Substitutions at the interface between an antibody Fv and a bacterial protein-tyrosine-phosphatase

The surface that this antibody Fv covers on its target, a bacterial protein-tyrosine-phosphatase, consists mostly of loops, with smaller contributions from helices and a strand. Acidic and basic side chains lie there among aromatic and aliphatic ones. Every structure and outcome described here is a computed prediction, and none has been measured in a laboratory.

Target sequence: MAGTSDRPRHFLFVCGRNRWRSPTAEAIFAGRGGLLTMSAGLSPDAEVPIDADLVSWADRIFVMERSQLRKLKRQFGALLAERRVVSLDIPDRYRFMEPALVDQLERKMRPFLR

Starting design: VH: EVQLVQSGAEVKKPGESLKISCKGSGYTFTADSIGWVRQMPGKGLEWMGMIHPNRGRSYYSEKFKVQVTISADKSISTAYLQWSSLKASDTAMYYCARRDKFLGNALKYWGQGTLVTVSS VL: DIVMTQTPLSLSVTPGQPASISCRSSQSLLDSQGVTYLHWYLQKPGQSPQLLIYEVSNRLSGVPDRFSGSGSGTDFTLKISRVEAEDVGVYYCMQKIYRPRTFGQGTKVEIK

Computed backbone of the complex, before any changes:
């Protein structure tokens, strides 16, 4: 068997307050295909506020809304020049692990889980 | 079932260091934060702060920011509350607690408490 | 920090009579999606606190229906329709809309 194993891909999921969308994504994708997942929020009132250490940790960053992408770039611009940030375009109307939210996340993340 | 099991009661003198523990089981320890609550004798509950074990970052309420250290050892699913130099005013019951994301981040899970007594 | 103010701090209730506990927050606990992050706990004598009601009015499984929560914005109420001996203890409201979590001072409920 050839091939040096790559280290796990690091996915960071970001929403506003880190209550519903990003914790759901973190939970449902943890450990899939060698992924390591974390989640955070852009609001200073978030359960886990995003910081430079988390941004640097991530190979890919997934925000839930395009406005969050803009906020992230404003706050971490220099660090993000070397990162891939994707907006999943999932509205803020779901609770943690709500089936409809899970279904949307599964569909929108499919291209990134290969 | 989620369980939080704390280390036993401590009797200490002023100026001594102390580290008390809270071992979590029945869930993925690194997937959730765990916090500490102080209850001074005859007084109410005070949130001290928390740690996110996977991130390794602790967050403190302002009152406790310089008084204690909150840490975790992921390899043994254990969170810690630590003093470098105890004072008599640190005499209290200390609980670890964990939120439930389905319940609006309410603190559903509580340890049994660790009584810390600091006296000469 | 959000200040949580409970009234009264102590209640002495004849068994079978109602009890009502008020909790007021220094800021609204309502988020932009209409969720209100106000929770109620009971600490029975010698025990750890236990969650009774989350998000204002939702009883945890196993909590008797004589307990009810209500309120909005900054003003919240926990009611016990008929107080029983097992309801003795200290009741706390707690918020987690903003860090850090803050508790009310507690309301001690005793049987007369």
């Amino acid at each position: 068997m050839a091939g040096t194993s790559d280290r796990p891909r690091h996915f960071l999921f970001v929403c506003g307050r880190n209550r519903w969308r990003s914790p759901t994504a973190e939970a449902i994708f943890a450990g899939r295909g060698g992924l390591l997942t974390m989640s955070a929020g852009l609001s200073p009132d978030a359960e886990v506020p995003i910081d430079a250490d988390l941004v640097s940790w991530a190979d890919r960053i997934f925000v839930m809304e395009r406005s969050q992408l803009r906020k992230l770039k404003r706050q971490f611009g220099a660090l993000l020049a070397e990162r891939r940030v994707v907006s999943l375009d999932i509205p803020d109307r779901y609770r943690f692990m709500e089936p409809a939210l899970v279904d949307q996340l599964e569909r929108k993340m499919r291209p990134f889980l290969r | 079932e989620v369980q939080l099991v704390q280390s036993g009661a401590e009797v200490k003198k002023p100026g001594e260091s102390l580290k008390i523990s809270c071992k979590g089981s029945g869930y993925t320890f690194t997937a959730d934060s765990i916090g500490w609550v102080r209850q001074m004798p005859g007084k109410g509950l005070e949130w001290m702060g928390m740690i996110h074990p996977n991130r390794g970052r602790s967050y403190y309420s302002e009152k406790f920011k310089v008084q204690v250290t909150i840490s975790a050892d992921k390899s043994i699913s254990t969170a810690y509350l630590q003093w470098s130099s105890l004072k008599a005013s640190d005499t209290a019951m200390y609980y670890c607690a964990r939120r439930d994301k389905f319940l609006g981040n309410a603190l559903k899970y509580w340890g049994q408490g660790t009584l810390v007594t600091v006296s000469s | 920090d959000i200040v949580m103010t409970q009234t009264p701090l102590s209640l002495s209730v004849t068994p079978g009579q109602p009890a009502s506990i008020s909790c007021r927050s220094s800021q609204s606990l309502l988020d932009s999606q209409g969720v209100t992050y106000l929770h109620w706990y009971l600490q029975k004598p010698g025990q750890s606190p236990q969650l009774l009601i989350y998000e204002v009015s939702n009883r945890l499984s196993g909590v008797p229906d004589r307990f009810s929560g209500s309120g909005s914005g900054t003003d919240f109420t926990l009611k016990i329709s008929r107080v029983e001996a097992e309801d003795v203890g200290v009741y706390y409201c707690m918020q987690k809309i903003y860090r850090p979590r803050t508790f009310g001072q507690g309301t001690k409920v005793e049987i007369k």

Binder residues are labelled heavy or light and numbered sequentially along each chain, not by an antibody numbering scheme. Each step alters the best design so far and is compared with it.

The first step puts tryptophan in place of light Ile97, in CDR-L3. The variant is predicted to bind about as well as the starting design, which is retained. The isoleucine backbone hydrogen-bonds to target Arg17 and Arg19. Tryptophan keeps only the bond to Arg17 but lies against both arginines, so the loss and the gain may cancel.

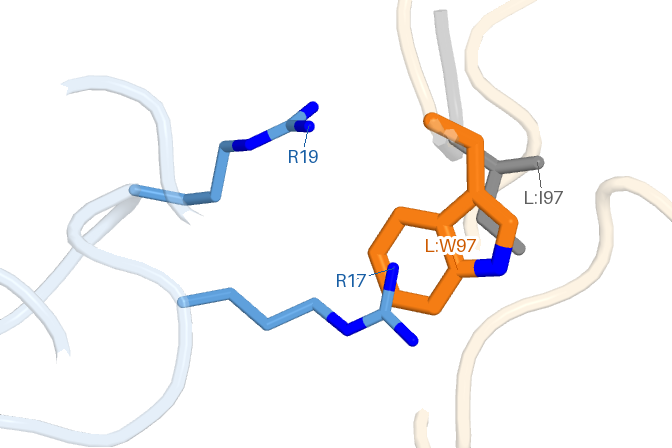
Tryptophan in place of light Ile97, with the old side chain gray, the new one orange, and target Arg17 and Arg19 blue. In every panel, a dashed line is a polar contact in that particular model; the text counts only contacts that most of the models share.

Tryptophan in place of heavy His52, in CDR-H2, leaves the modelled hold on the target far looser. Histidine rests against target Val48, whereas the variant cannot be placed reliably on the target. The larger ring may not fit beside this loop, and histidine stays.

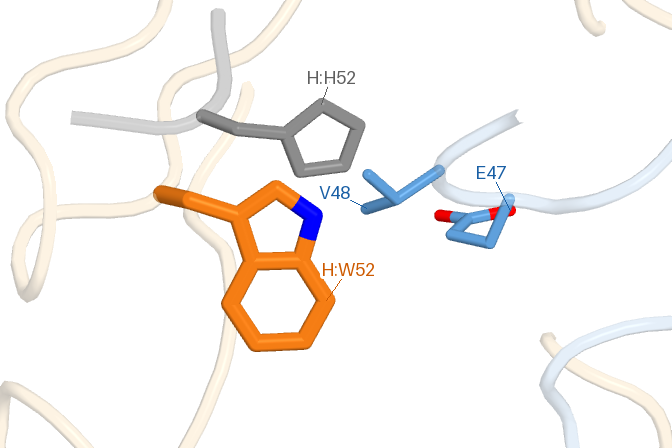
Tryptophan in place of heavy His52, with target Glu47 and Val48.

Methionine in place of light Arg99, in CDR-L3, greatly weakens predicted binding. Arginine hydrogen-bonds to the backbone of target Pro44 and Ala46 and leans on Pro49. Methionine cannot donate such side-chain bonds, which may matter in this design, but without a dependable structure for the variant the cause is uncertain. Arginine is kept.

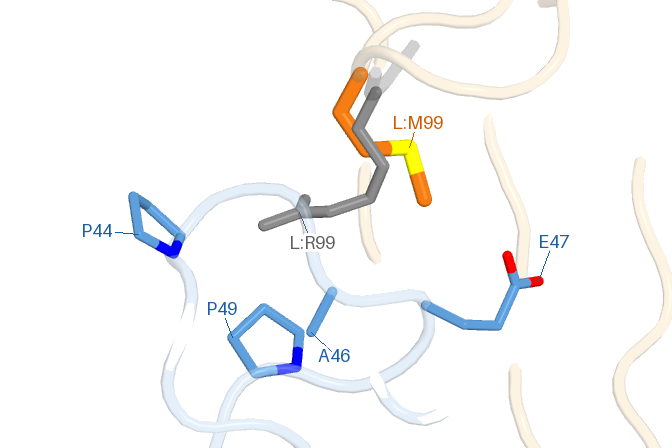
Methionine in place of light Arg99, laid onto the earlier design's pose, with target Pro44, Ala46, Glu47 and Pro49.

With glutamate in place of light Val35, in CDR-L1, the prediction is for much worse binding. Valine only grazes target Arg95. Although an acid could in principle pair with that arginine, no settled binding arrangement emerges, so the contacts cannot explain the loss. Valine remains.

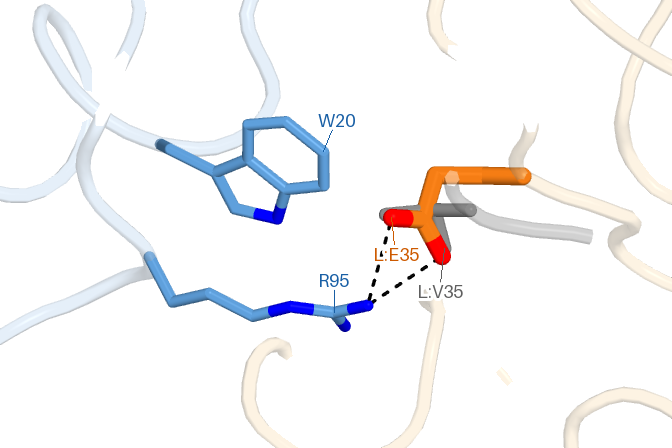
Glutamate in place of light Val35, with target Trp20 and Arg95.

Histidine in place of heavy Asn105, in CDR-H3, together with lysine in place of light Tyr98, in CDR-L3, makes the binder stickier toward the target in the model. Asparagine scarcely reaches target Arg19 and Glu47, whereas histidine hydrogen-bonds to the Arg19 backbone and sits against Arg19 and Trp20. Lysine gives up the tyrosine's contact with target Arg17 but stays against Asp45 and adds a salt bridge to it. Light Tyr37 also gains a hydrogen bond to target Trp20. Both substitutions are carried forward, though this step alone cannot divide the credit.

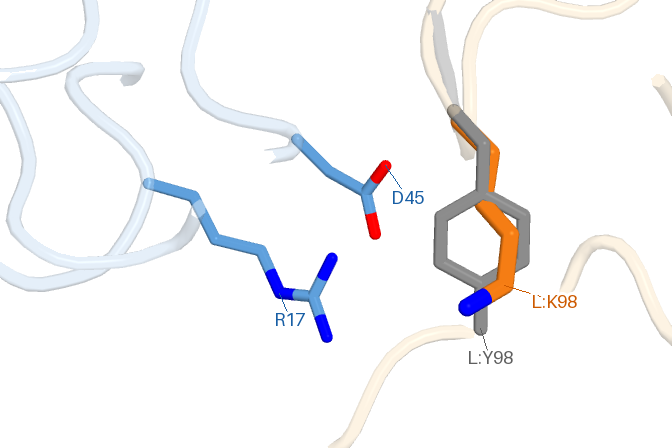
Lysine in place of light Tyr98, with target Arg17 and Asp45.

Next to the best design so far, a variant with methionine in place of heavy His105 is expected to bind worse. Methionine still touches target Arg19, but loses the hydrogen bond to its backbone and the contact with Trp20. The bond from light Tyr37 to that tryptophan also disappears. A flexible nonpolar chain seems a poor substitute for the polar ring, and histidine stays.

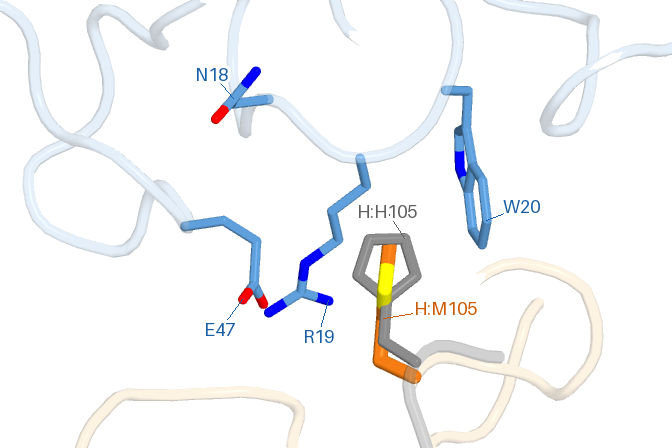
Methionine in place of heavy His105, with target Asn18, Arg19, Trp20 and Glu47.

Serine in place of heavy Arg55, in CDR-H2, leaves the predicted hold tighter. Arginine lies along target Met38, Val48 and Leu54, hydrogen-bonds to the Pro49 backbone and forms a salt bridge with Asp51. Serine keeps only the Met38 contact, and target Glu47 loses its links to heavy Ser33 and light Arg101. These losses do not explain a gain. However, heavy Asn54 now hydrogen-bonds to the backbone of target Thr37, so a smaller neighbour may let the loop settle more favorably. Serine is carried forward.

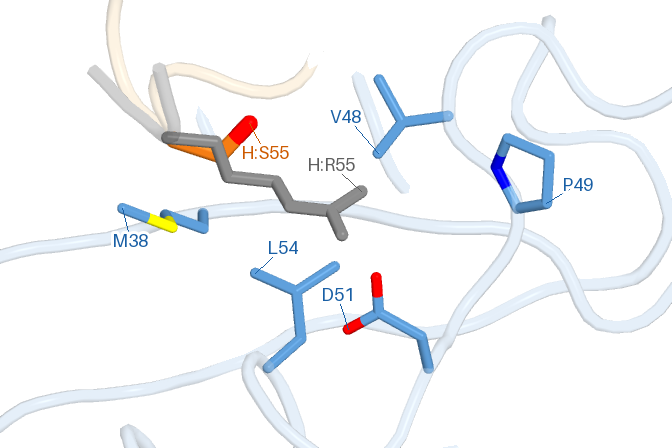
Serine in place of heavy Arg55, with target Met38, Val48, Pro49, Asp51 and Leu54.

Tyrosine in place of heavy Asn54, in the same loop, weakens computed binding. The ring keeps contact with target Met38 and reaches Trp57, but the hydrogen bond to the Thr37 backbone is lost. That bond appears to be worth more than the added nonpolar contact, even with a new salt bridge between light Asp31 and target Arg19. Asparagine is retained.

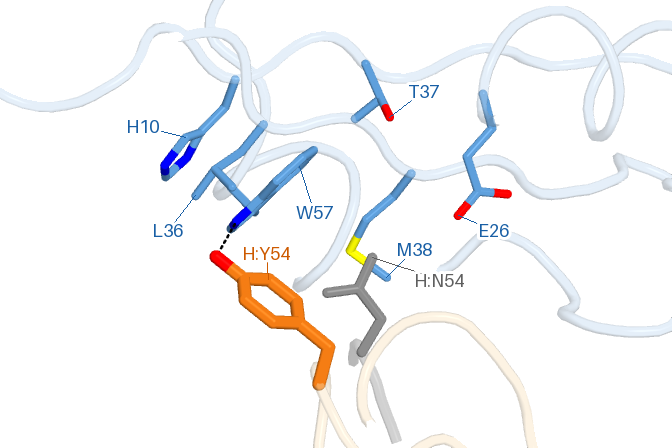
Tyrosine in place of heavy Asn54, with target Glu26, Thr37, Met38 and Trp57 among the residues drawn.

According to the prediction, lysine in place of heavy Arg57, also in CDR-H2, gives better binding than the best design so far. Both side chains form salt bridges with target Asp51 and Asp53, and lysine also nestles against Asp53. Its smaller charged group may fit this acidic patch more closely. Lysine is carried forward.

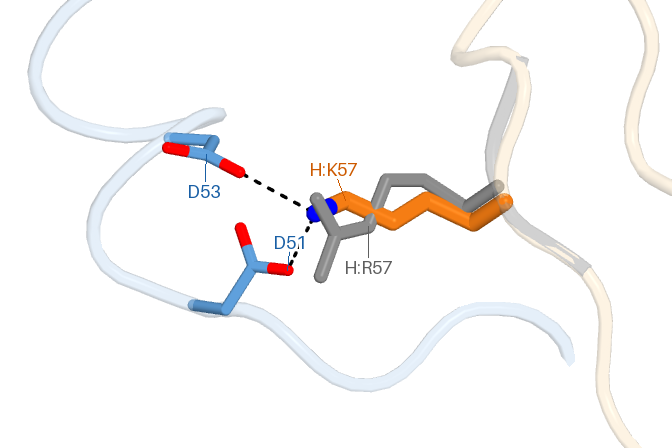
Lysine in place of heavy Arg57, with target Asp51 and Asp53.

Threonine in place of light Ser32, in CDR-L1, makes the modelled binder about as sticky as before. Serine has no lasting contact with the target, and threonine merely brushes target Asp92. The position is probably too peripheral for an extra methyl group to matter, and serine stays.

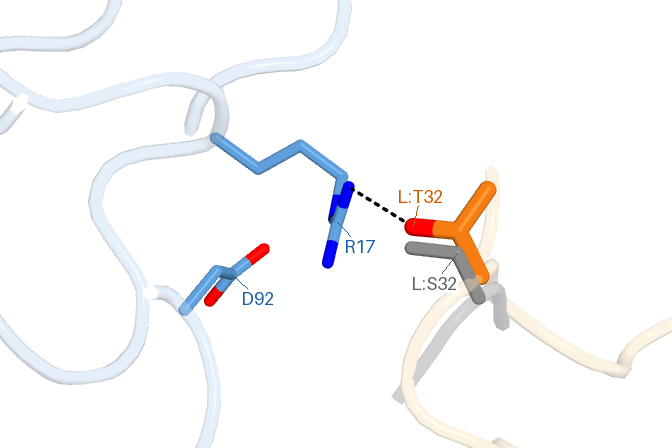
Threonine in place of light Ser32, with target Arg17 and Asp92.

With asparagine back in place of heavy His105, the variant is predicted to bind worse than the best design so far. Asparagine meets target Glu47 but lacks the histidine's hydrogen bond to the Arg19 backbone and its close fit against Arg19 and Trp20. Light Lys98 also loses its salt bridge with target Asp45. This reversal isolates half of the earlier pair and supports a contribution from histidine, which is kept.

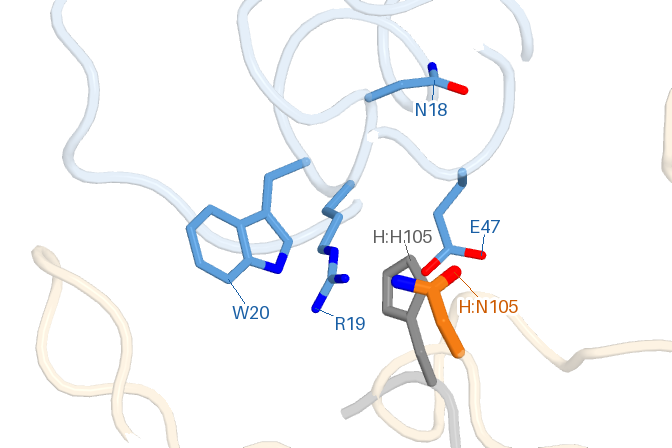
Asparagine in place of heavy His105, with target Asn18, Arg19, Trp20 and Glu47.

Threonine in place of light Ile97 leaves the computed hold far looser. Isoleucine at this stage hydrogen-bonds through its backbone to target Arg19, and the variant has no trustworthy placement. Threonine offers the same backbone groups, so that contact does not explain the result. Since tryptophan is tolerated in the starting design, the loop may need a sizeable hydrophobic side chain here. Isoleucine remains.

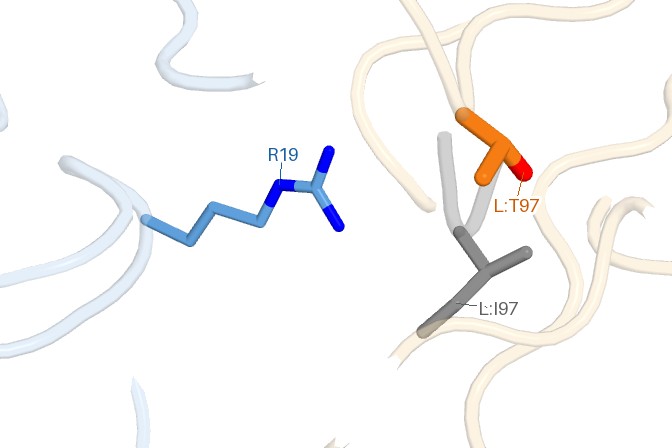
Threonine in place of light Ile97, with target Arg19.

Valine in place of heavy Asn54 weakens predicted binding. Like tyrosine, valine contacts target Met38 and Trp57 and forfeits the hydrogen bond to the Thr37 backbone. The same result from side chains of such different size suggests that the missing amide is responsible. Asparagine again stays.

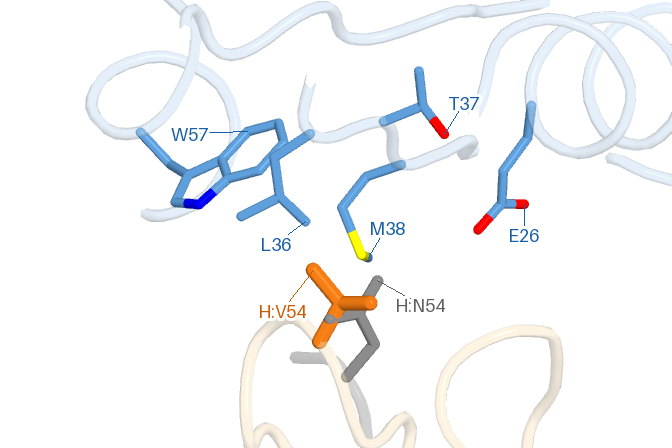
Valine in place of heavy Asn54, with target Glu26, Leu36, Thr37, Met38 and Trp57.

For glutamine in place of light Glu55, in CDR-L2, the prediction is much worse binding. Glutamate forms a salt bridge with target Arg95, while the variant's position on the target is left uncertain. Glutamine is nearly the same shape but neutral, so the charge is probably what matters. Glutamate is retained.

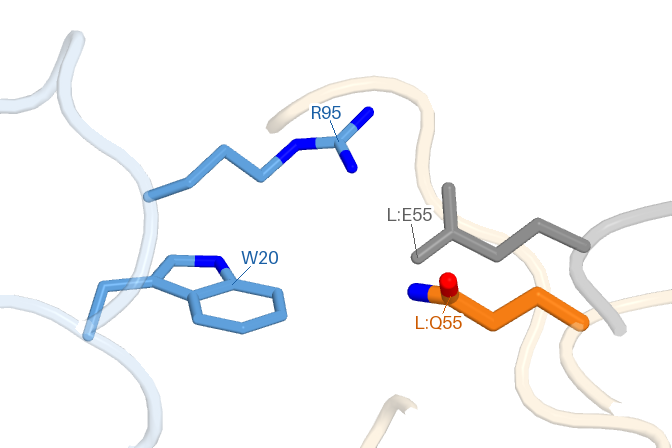
Glutamine in place of light Glu55, with target Trp20 and Arg95.

Isoleucine in place of light Arg99 renders the binder about equally sticky in the model. In this design arginine touches target Asp45 and Pro49 and hydrogen-bonds to Asp45 through its own backbone. Isoleucine preserves the Asp45 interactions and loses Pro49. The contrast with methionine may reflect side-chain shape, or a loop that now relies more on its backbone, but the two are tested in different designs. Arginine stays.

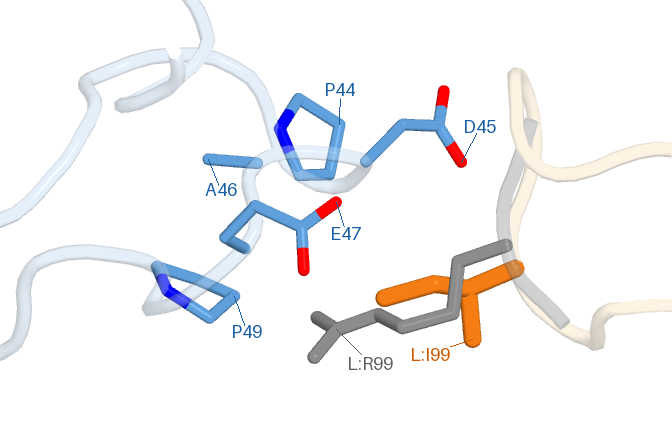
Isoleucine in place of light Arg99, with target Pro44, Asp45, Ala46, Glu47 and Pro49.

Next to the best design so far, a variant with glutamine in place of heavy Arg99, in CDR-H3, is expected to bind better. Arginine lies against target Glu47 and forms a salt bridge with it, whereas glutamine hardly reaches it, so the gain presumably arises elsewhere. Heavy Asn54 trades its contact with target Met38 for a hydrogen bond to Glu26, and heavy Lys57 shifts its packing from target Asp53 to Val48 and Leu54. Light Lys96 also no longer holds its positive charge close to that of target Arg19. Glutamine is carried forward.

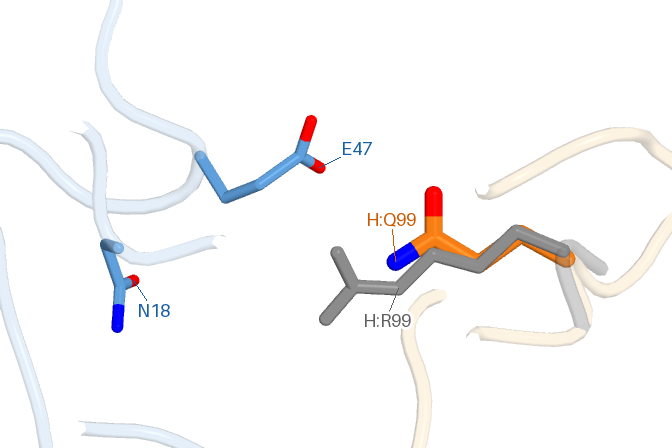
Glutamine in place of heavy Arg99, with target Asn18 and Glu47.

Tyrosine back in place of light Lys98 leaves the predicted hold about as it was. The salt bridge to target Asp45 gives way to a glancing contact, while light Ile97 gains a contact with target Arg17. The bridge therefore seems dispensable here, which points to heavy His105 as the more important member of the earlier pair. Lysine is retained.

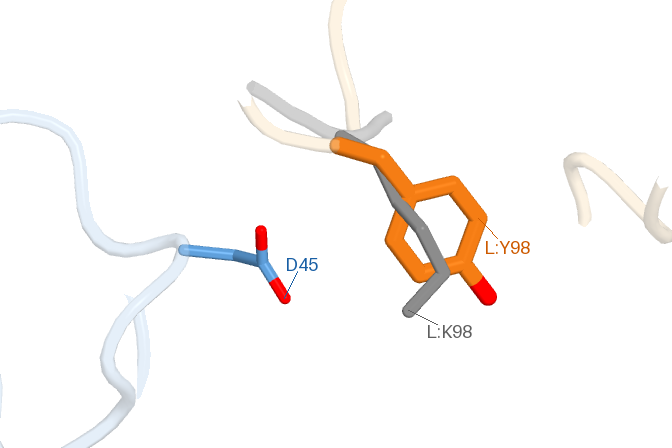
Tyrosine in place of light Lys98, with target Asp45.

The best design overall carries heavy Ser55, Lys57, Gln99 and His105 with light Lys98. Its interface is modelled with confidence, and it is predicted to bind far better than the starting design.

Final design: VH: EVQLVQSGAEVKKPGESLKISCKGSGYTFTADSIGWVRQMPGKGLEWMGMIHPNSGKSYYSEKFKVQVTISADKSISTAYLQWSSLKASDTAMYYCARQDKFLGHALKYWGQGTLVTVSS VL: DIVMTQTPLSLSVTPGQPASISCRSSQSLLDSQGVTYLHWYLQKPGQSPQLLIYEVSNRLSGVPDRFSGSGSGTDFTLKISRVEAEDVGVYYCMQKIKRPRTFGQGTKVEIK

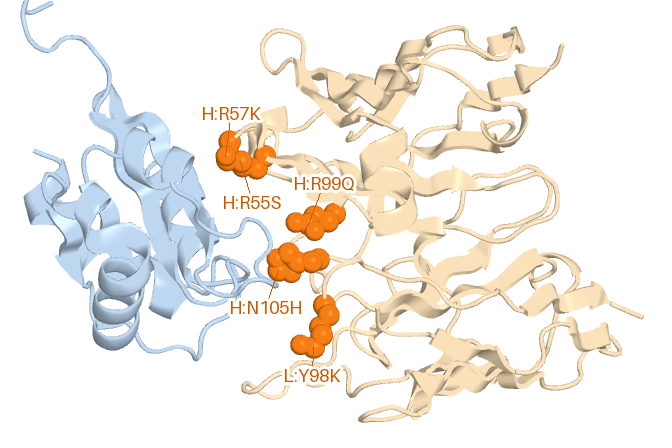
The whole final complex, with the target pale blue, the binder pale orange, and the side chains that differ from the start as orange spheres.

Against this target, the predictions favor well-placed hydrogen bonds to its backbone: histidine at heavy 105 for target Arg19, with its ring against Trp20, and asparagine at heavy 54 for target Thr37. They favor complementary charge at particular sites, with lysine at heavy 57 facing target Asp51 and Asp53, and glutamate at light 55 facing target Arg95. At heavy 55 and heavy 99, however, they prefer neutral serine and glutamine to arginine, even at the cost of salt bridges. Heavy Tyr59, heavy Phe102 and light Tyr37 supply aromatic contacts around target Pro49, Phe96 and Trp20 respectively, although no step tests them.

The predictions also favor a sizeable hydrophobic residue at light 97, allow some latitude at light 32 and light 98, and give mixed results for replacing arginine at light 99. They argue against tryptophan at heavy 52, hydrophobic replacements at heavy 54, methionine or asparagine at heavy 105, glutamate at light 35, and loss of the negative charge at light 55.